# Tuning a minibinder against a bacterial glutathione peroxidase

The starting design is a 78-residue minibinder that lays four strands against the surface loops of its target, a bacterial glutathione peroxidase.

Target sequence: MTIYDIPVHTLAGEPASLADYRGRALLIVNVASKCGLTPQYAGLERLHETYAGRGFSVLGVPCNQFGGQEPGTADEIAQFCSTTYGVTFPLLEKTEVNGPGRHPLYSVLAAVPDSDGEAGDIQWNFEKFLVSPAGEVVRRFRPGTTPEDPELVKAVESELP

Starting design: REFDARYVIDEFERLGEDEEAMMEWFEEEYPGIRLEYAFYDPENRVLELFDEDGNMYIFMMETEEAYYLGGYSFNRRR

Backbone model:
Amino acid sequence: MTIYDIPVHTLAGEPASLADYRGRALLIVNVASKCGLTPQYAGLERLHETYAGRGFSVLGVPCNQFGGQEPGTADEIAQFCSTTYGVTFPLLEKTEVNGPGRHPLYSVLAAVPDSDGEAGDIQWNFEKFLVSPAGEVVRRFRPGTTPEDPELVKAVESELP
Amino acid sequence: REFDARYVIDEFERLGEDEEAMMEWFEEEYPGIRLEYAFYDPENRVLELFDEDGNMYIFMMETEEAYYLGGYSFNRRR
């Protein structure tokens, strides 16, 4: 099962295609600006910069469902990411990741088990999904797993084309 | 480990919503937990505690819900 046929929109609201990432490994992360884990943006940006030239991208998905910690408009989110953390990786529009309004992308992602064999709803801000260059979801990392975590970094490297 | 959300939240309020005082109280009240830092979001009234092992203890003050992200369940889990 691949994610490439699932329609999405950019943070600015423009239609986009996940197929544009075909051939690159992808780390999809639901994000928020007002969370105790928000400093992970710095590690995500470093990860992106380190591997972008080797067929990799981080993809941020703003979500307000965890504690209301992403209340901003698209412009406010973009401003925060660029000015506070120098984010250069792409962001999608603010998206629901759990519940009856869940975006179809997260219906696919939530079915993927973590290393303990547990699938299900997104647990909090900064949950991470690694996608192969063929569009298959291959790993799920819980919110507390940092972008610098050796297992996460090793998994990213193993998916580089 | 399970937590009574109302009990924890009441104490945080009694401590004046002071993150450092809360960390000290929490470690004394729940021996075996060593906190690394705390984050309080006063706009949304969400308290997040982070231990040295990467576990998170989240308290939603408005709804009196508690979440543990790790190997333990909260009293008002899920």

The binder's Glu48 hydrogen-bonds to target Gln69, Trp124 and the Gly36 backbone. Binder residues Val46, Met56, Ile58 and Leu69 gather around that tryptophan, while Phe39 and Phe50 cover the target's Lys34 to Leu37 stretch. All structures and binding changes here are computed predictions, not laboratory observations.

## Variant 1

Problem: Asp41 grazes target Lys34 and Gln69, and Phe50 rests on target Gly36 and Leu37. What follows from changing aspartate 41 to arginine and phenylalanine 50 to valine?

Solution: The variant ranks far lower than the start. Neither new residue holds a steady contact, and Asn44 loses target Gly67 and Gly68. Valine may be too short, and target Lys34 may repel arginine.

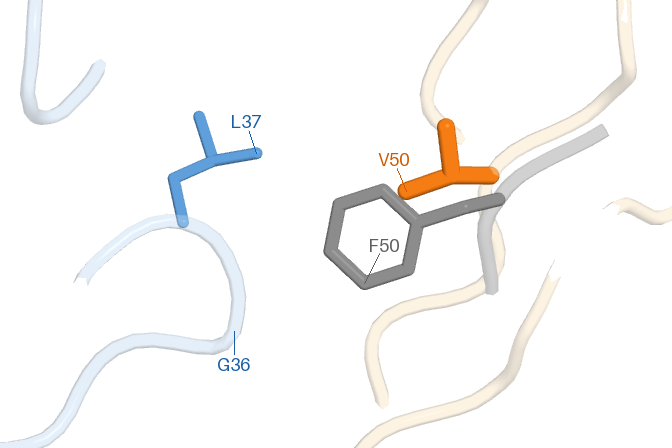
Phenylalanine 50 (gray) to valine (orange), beside target Gly36 and Leu37 (blue). Each close-up shows one of several predicted models, with close polar atoms joined by dashes; a bond that most other predictions lack is treated as absent in the text.

## Variant 2

Problem: Tyr37 hydrogen-bonds to the target's Gly36 backbone, and Leu69 meets target Gln123 and Trp124. How do tyrosine 37 to phenylalanine and leucine 69 to phenylalanine fare?

Solution: This design is predicted to bind better and becomes the incumbent, the base for further edits. Phe37 lies against target Gly36 and Phe69 against target Gln123. Asp41 gains a hydrogen bond to target Gln69, and Glu48 settles against target Trp124. The fit may be closer, though neither edit can be credited alone.

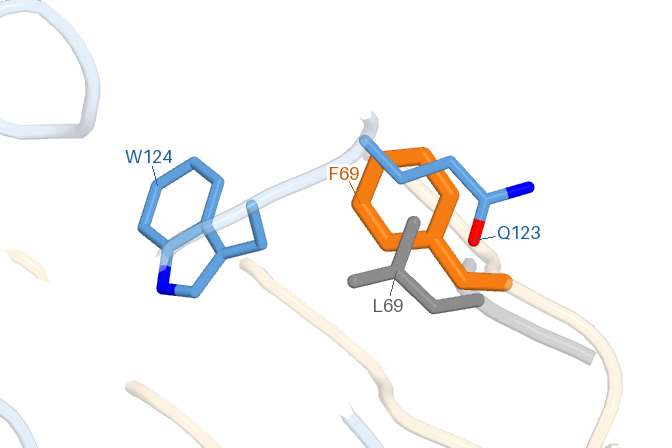
Leucine 69 to phenylalanine, with target Gln123 and Trp124.

## Variant 3

Problem: Glu48 has three hydrogen-bond partners, Phe69 touches target Gln123, and Phe74 lacks steady contacts. What comes of glutamate 48 to aspartate, phenylalanine 69 to tryptophan and phenylalanine 74 to tyrosine?

Solution: Predicted binding is far worse, with no reliable placement from which to read contacts. Aspartate, one carbon shorter, may fail to reach glutamate's partners.

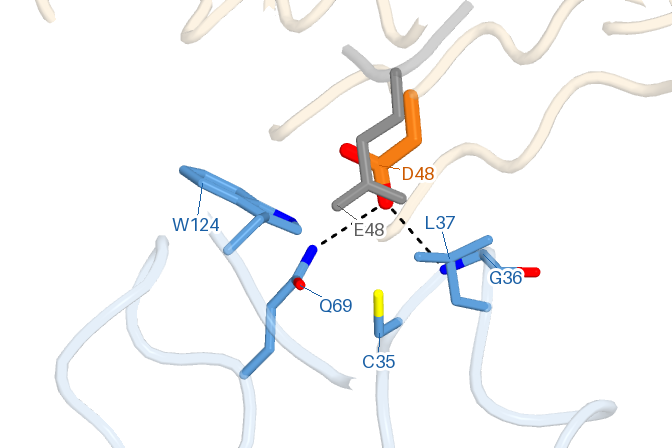
Glutamate 48 to aspartate, with target Gly36, Gln69 and Trp124.

## Variant 4

Problem: Gly54 skims target Gly144, Tyr72 leans on target Asp116, and Ser73 brushes target Gly144, Thr145 and Asp149. What about glycine 54 to serine, tyrosine 72 to isoleucine and serine 73 to glutamine?

Solution: The combination ranks far below the incumbent. Its pose is uncertain, so contacts cannot explain why.

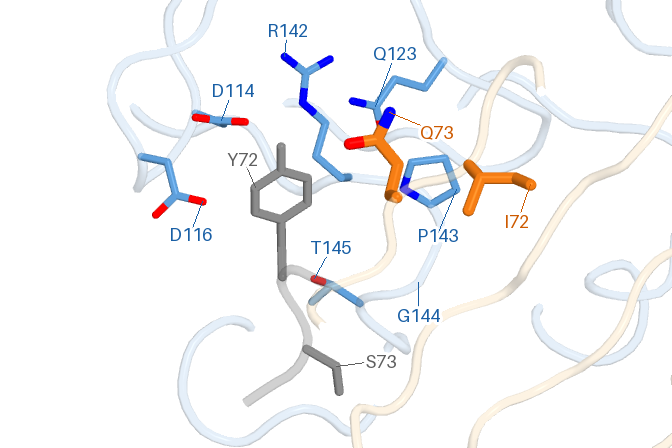
Tyrosine 72 to isoleucine and serine 73 to glutamine, overlaid on the earlier pose near target Asp116, Gly144 and Thr145.

## Variant 5

Problem: Glu48 bonds to target Gly36, Gln69 and Trp124, while Met60 grazes target Gly67 and Trp124. What do glutamate 48 to glutamine and methionine 60 to aspartate do?

Solution: The variant is predicted to bind far worse. Gln48 keeps two partners but loses target Trp124, as does the binder's Val46, and Asp60 makes no lasting contact. A neutral amide may accept the tryptophan's hydrogen bond less readily than a carboxylate.

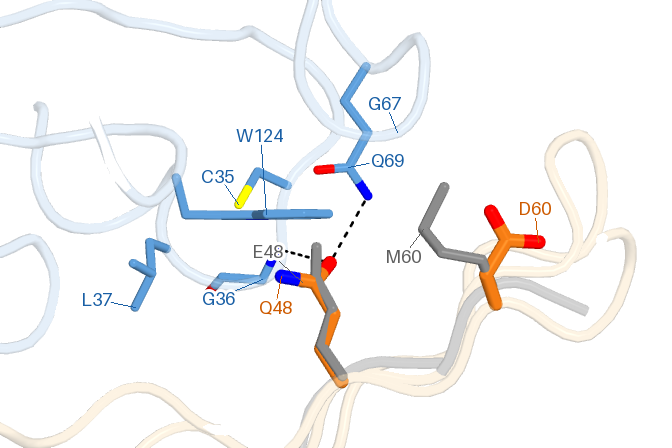
Glutamate 48 to glutamine and methionine 60 to aspartate, with target Gly36, Gln69 and Trp124.

## Variant 6

Problem: Glu48 and Ile58 both touch target Trp124, and Phe69 meets target Gln123. Where do glutamate 48 to glutamine, isoleucine 58 to alanine and phenylalanine 69 to leucine lead?

Solution: The design ranks far lower, and its pose shifts. Leu69 reaches target Trp124, but Gln48 again loses that ring and Ala58 scarcely reaches it. A looser pocket around the tryptophan is a plausible cause.

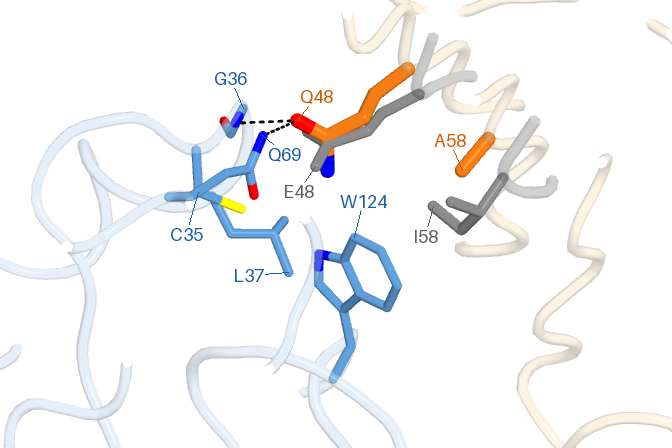
Glutamate 48 to glutamine and isoleucine 58 to alanine, with target Gly36, Gln69 and Trp124.

## Variant 7

Problem: Phe39 covers target Lys34, Cys35 and Gly36, Gly70 has no steady partner, and Tyr72 touches target Asp116. What results from phenylalanine 39 to tyrosine, glycine 70 to glutamate and tyrosine 72 to threonine?

Solution: Ranking higher, this variant becomes the incumbent. Tyr39 keeps the ring's contacts, Glu70 brushes target Gln123, and Thr72 meets target Asp114. Ser73 now hydrogen-bonds to target Asp116, and Phe74 gains target Ser115, suggesting a better-seated binder loop.

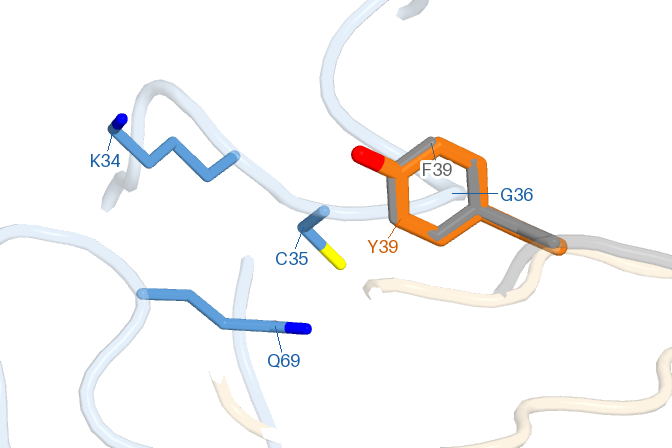
Phenylalanine 39 to tyrosine, with target Lys34, Cys35 and Gly36.

## Variant 8

Problem: Val46 and Ile58 flank target Trp124. What happens with valine 46 to threonine and isoleucine 58 to serine?

Solution: Binding is predicted to be far worse. Ser58 still touches the tryptophan, but Thr46 contacts target Gly67 instead. Small polar side chains probably shelter the large ring poorly.

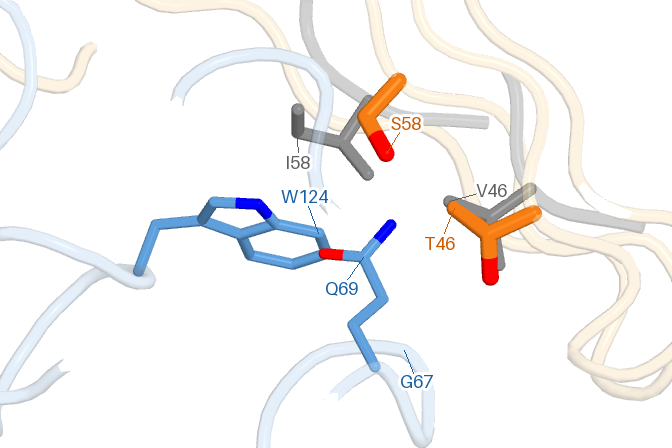
Valine 46 to threonine and isoleucine 58 to serine, with target Gly67 and Trp124.

## Variant 9

Problem: Glu43 forms a salt bridge with target Lys34, and Glu48 holds its three partners. How do glutamate 43 to tryptophan and glutamate 48 to phenylalanine compare?

Solution: They rank far lower, without a trustworthy pose. Aromatic rings presumably cannot replace the carboxylates' polar bonds.

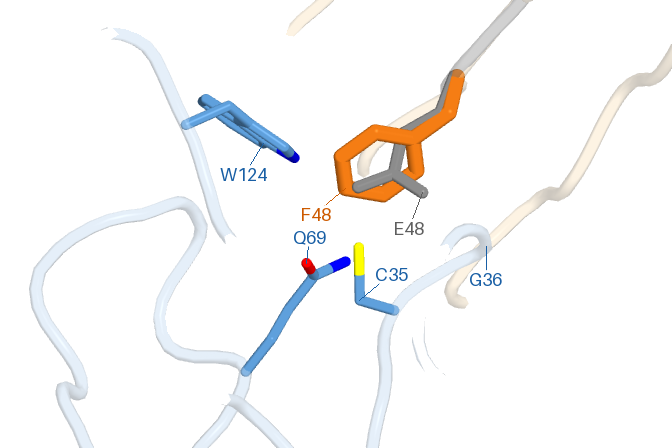
Glutamate 48 to phenylalanine, overlaid on the earlier pose near target Gly36, Gln69 and Trp124.

## Variant 10

Problem: Phe37 sits on target Gly36, and Tyr39 spans target Lys34 to Gly36. What follows phenylalanine 37 to isoleucine and tyrosine 39 to glutamine?

Solution: This design is predicted to bind far worse. Both residues still touch target Gly36, and Gln39 hydrogen-bonds to the target's Lys34 backbone, but its packing against target Lys34 and Cys35 is gone. Flat rings may cover this loop better.

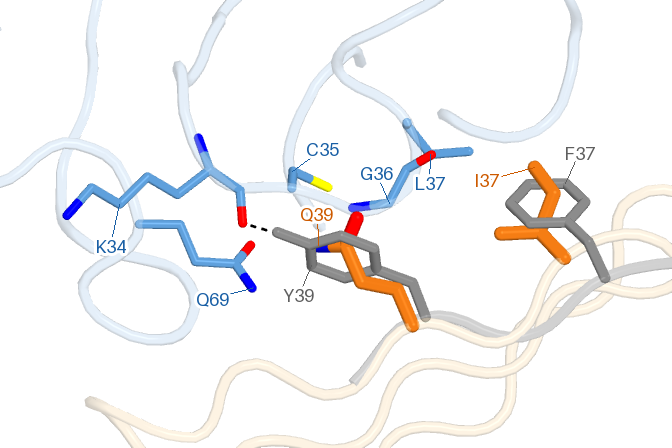
Tyrosine 39 to glutamine and phenylalanine 37 to isoleucine, with target Lys34, Cys35 and Gly36.

## Variant 11

Problem: Val46 touches target Trp124, Gly54 skims target Gly144, and Ser73 bonds to target Asp116. What about valine 46 to histidine, glycine 54 to histidine and serine 73 to lysine?

Solution: The result ranks far lower. His46 hydrogen-bonds to target Gly67 and Gln69, His54 to target Gly144, and Lys73 keeps a backbone bond to target Asp116. However, binder positions 46 and 48 both lose target Trp124, which likely outweighs the new bonds.

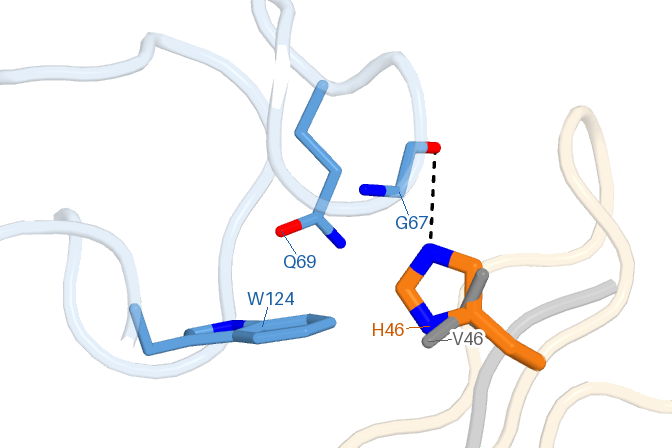
Valine 46 to histidine, with target Gly67, Gln69 and Trp124.

## Variant 12

Problem: Phe69 meets target Gln123, while Gly71 grazes target Asp116 and Ser73 bonds to it. What comes of phenylalanine 69 to serine, glycine 71 to lysine and serine 73 to arginine?

Solution: Predicted binding is worse. Ser69 only brushes target Gln123, and neither new positive charge pairs with target Asp116. Lost hydrogen bonds, including those from Ser73 and from Glu48 to target Trp124, may explain the drop.

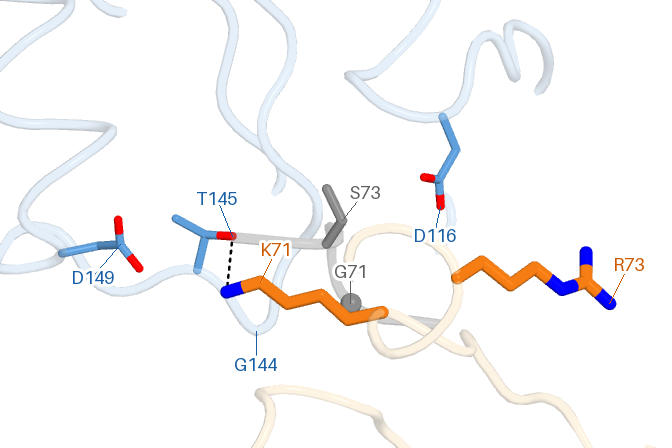
Serine 73 to arginine and glycine 71 to lysine near target Asp116 and Thr145, with the old binder overlaid on the new pose.

## Variant 13

Problem: Tyr39 covers target Lys34 to Gly36, Thr72 touches target Asp114, and Asn75 hydrogen-bonds to target Thr145 and Asp149. How do tyrosine 39 to valine, threonine 72 to lysine and asparagine 75 to serine fare?

Solution: They rank far below the incumbent. Val39 retains only target Gly36, while Lys72 and Ser75 have no steady partners. Valine and serine probably lack the reach.

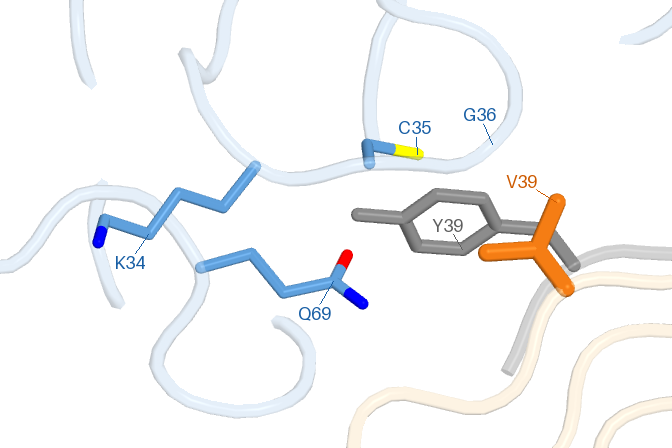
Tyrosine 39 to valine, with target Lys34, Cys35 and Gly36.

## Variant 14

Problem: Asn44 hydrogen-bonds to the target's Gly68 backbone, Glu48 to its three partners, and Ser73 to target Asp116. What do asparagine 44 to phenylalanine, glutamate 48 to glutamine and serine 73 to isoleucine bring?

Solution: Far worse binding is predicted. Phe44 spreads over target Lys34, Gly68, Gln69 and Pro71, but hydrogen bonds to target Gly68, Trp124 and Asp116 disappear, along with binder Glu43's salt bridge. Extra packing apparently cannot compensate.

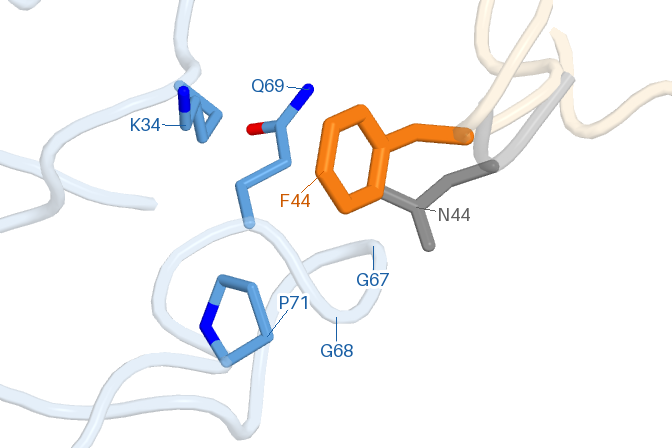
Asparagine 44 to phenylalanine, with target Lys34, Gly68, Gln69 and Pro71.

## Variant 15

Problem: Phe50 rests on target Gly36 and Leu37, and Glu70 brushes target Gln123. What is the effect of phenylalanine 50 to leucine and glutamate 70 to aspartate?

Solution: The pair ranks far lower and cannot be placed reliably. Together with variant 1, this suggests that position 50 needs its ring, though neither test isolates it.

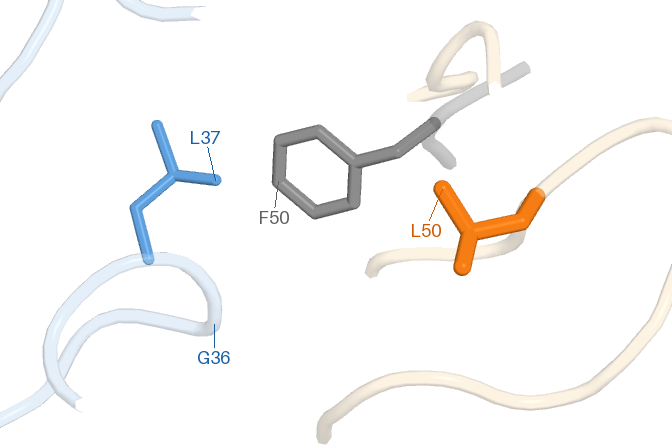
Phenylalanine 50 to leucine, with target Gly36 and Leu37.

## Variant 16

Problem: Asn44 lies against target Gly67 and Gly68, and Glu48 links target Gly36, Gln69 and Trp124. What follows asparagine 44 to glutamate and glutamate 48 to tyrosine?

Solution: The variant is predicted to bind far worse, and no dependable pose emerges. Tyrosine may be too bulky for glutamate's site, and it lacks the charge.

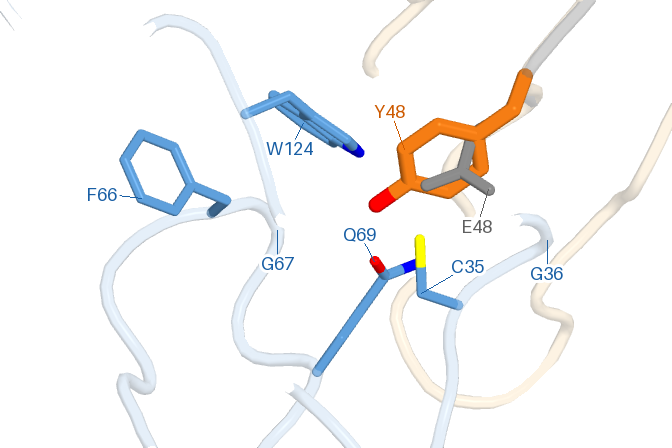
Glutamate 48 to tyrosine, overlaid on the earlier pose near target Gly36, Gln69 and Trp124.

## What this target wants

Variant 7 is the best design and ranks far higher than the start. It carries tyrosine 37 to phenylalanine, phenylalanine 39 to tyrosine, leucine 69 to phenylalanine, glycine 70 to glutamate and tyrosine 72 to threonine.

Final design: REFDARYVIDEFERLGEDEEAMMEWFEEEYPGIRLEFAYYDPENRVLELFDEDGNMYIFMMETEEAYYFEGTSFNRRR

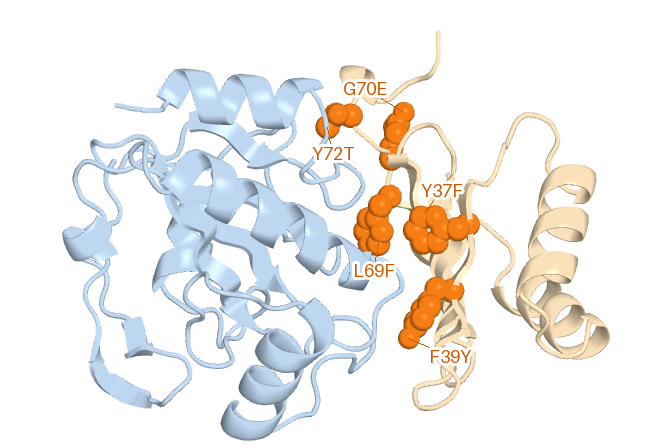
The final complex, with the target pale blue, the binder pale orange and the changed side chains as orange spheres.

Every variant combines edits, so preferences at single positions are inferences. The predictions favor glutamate at binder position 48, bonded to target Gly36, Gln69 and Trp124, with nonpolar Val46 and Ile58 beside the tryptophan. They also favor aromatic rings at 37, 39 and 50 over the target's Lys34 to Leu37 stretch, and phenylalanine at 69 against target Gln123. At the rim, they prefer polar partners: Glu43 for target Lys34, Asn44 for target Gly68, Ser73 for target Asp116, and Asn75 for target Thr145 and Asp149.

The predictions argue against replacing Glu48, even with aspartate or glutamine, against removing those rings, and against trading contact with target Trp124 for hydrogen bonds elsewhere.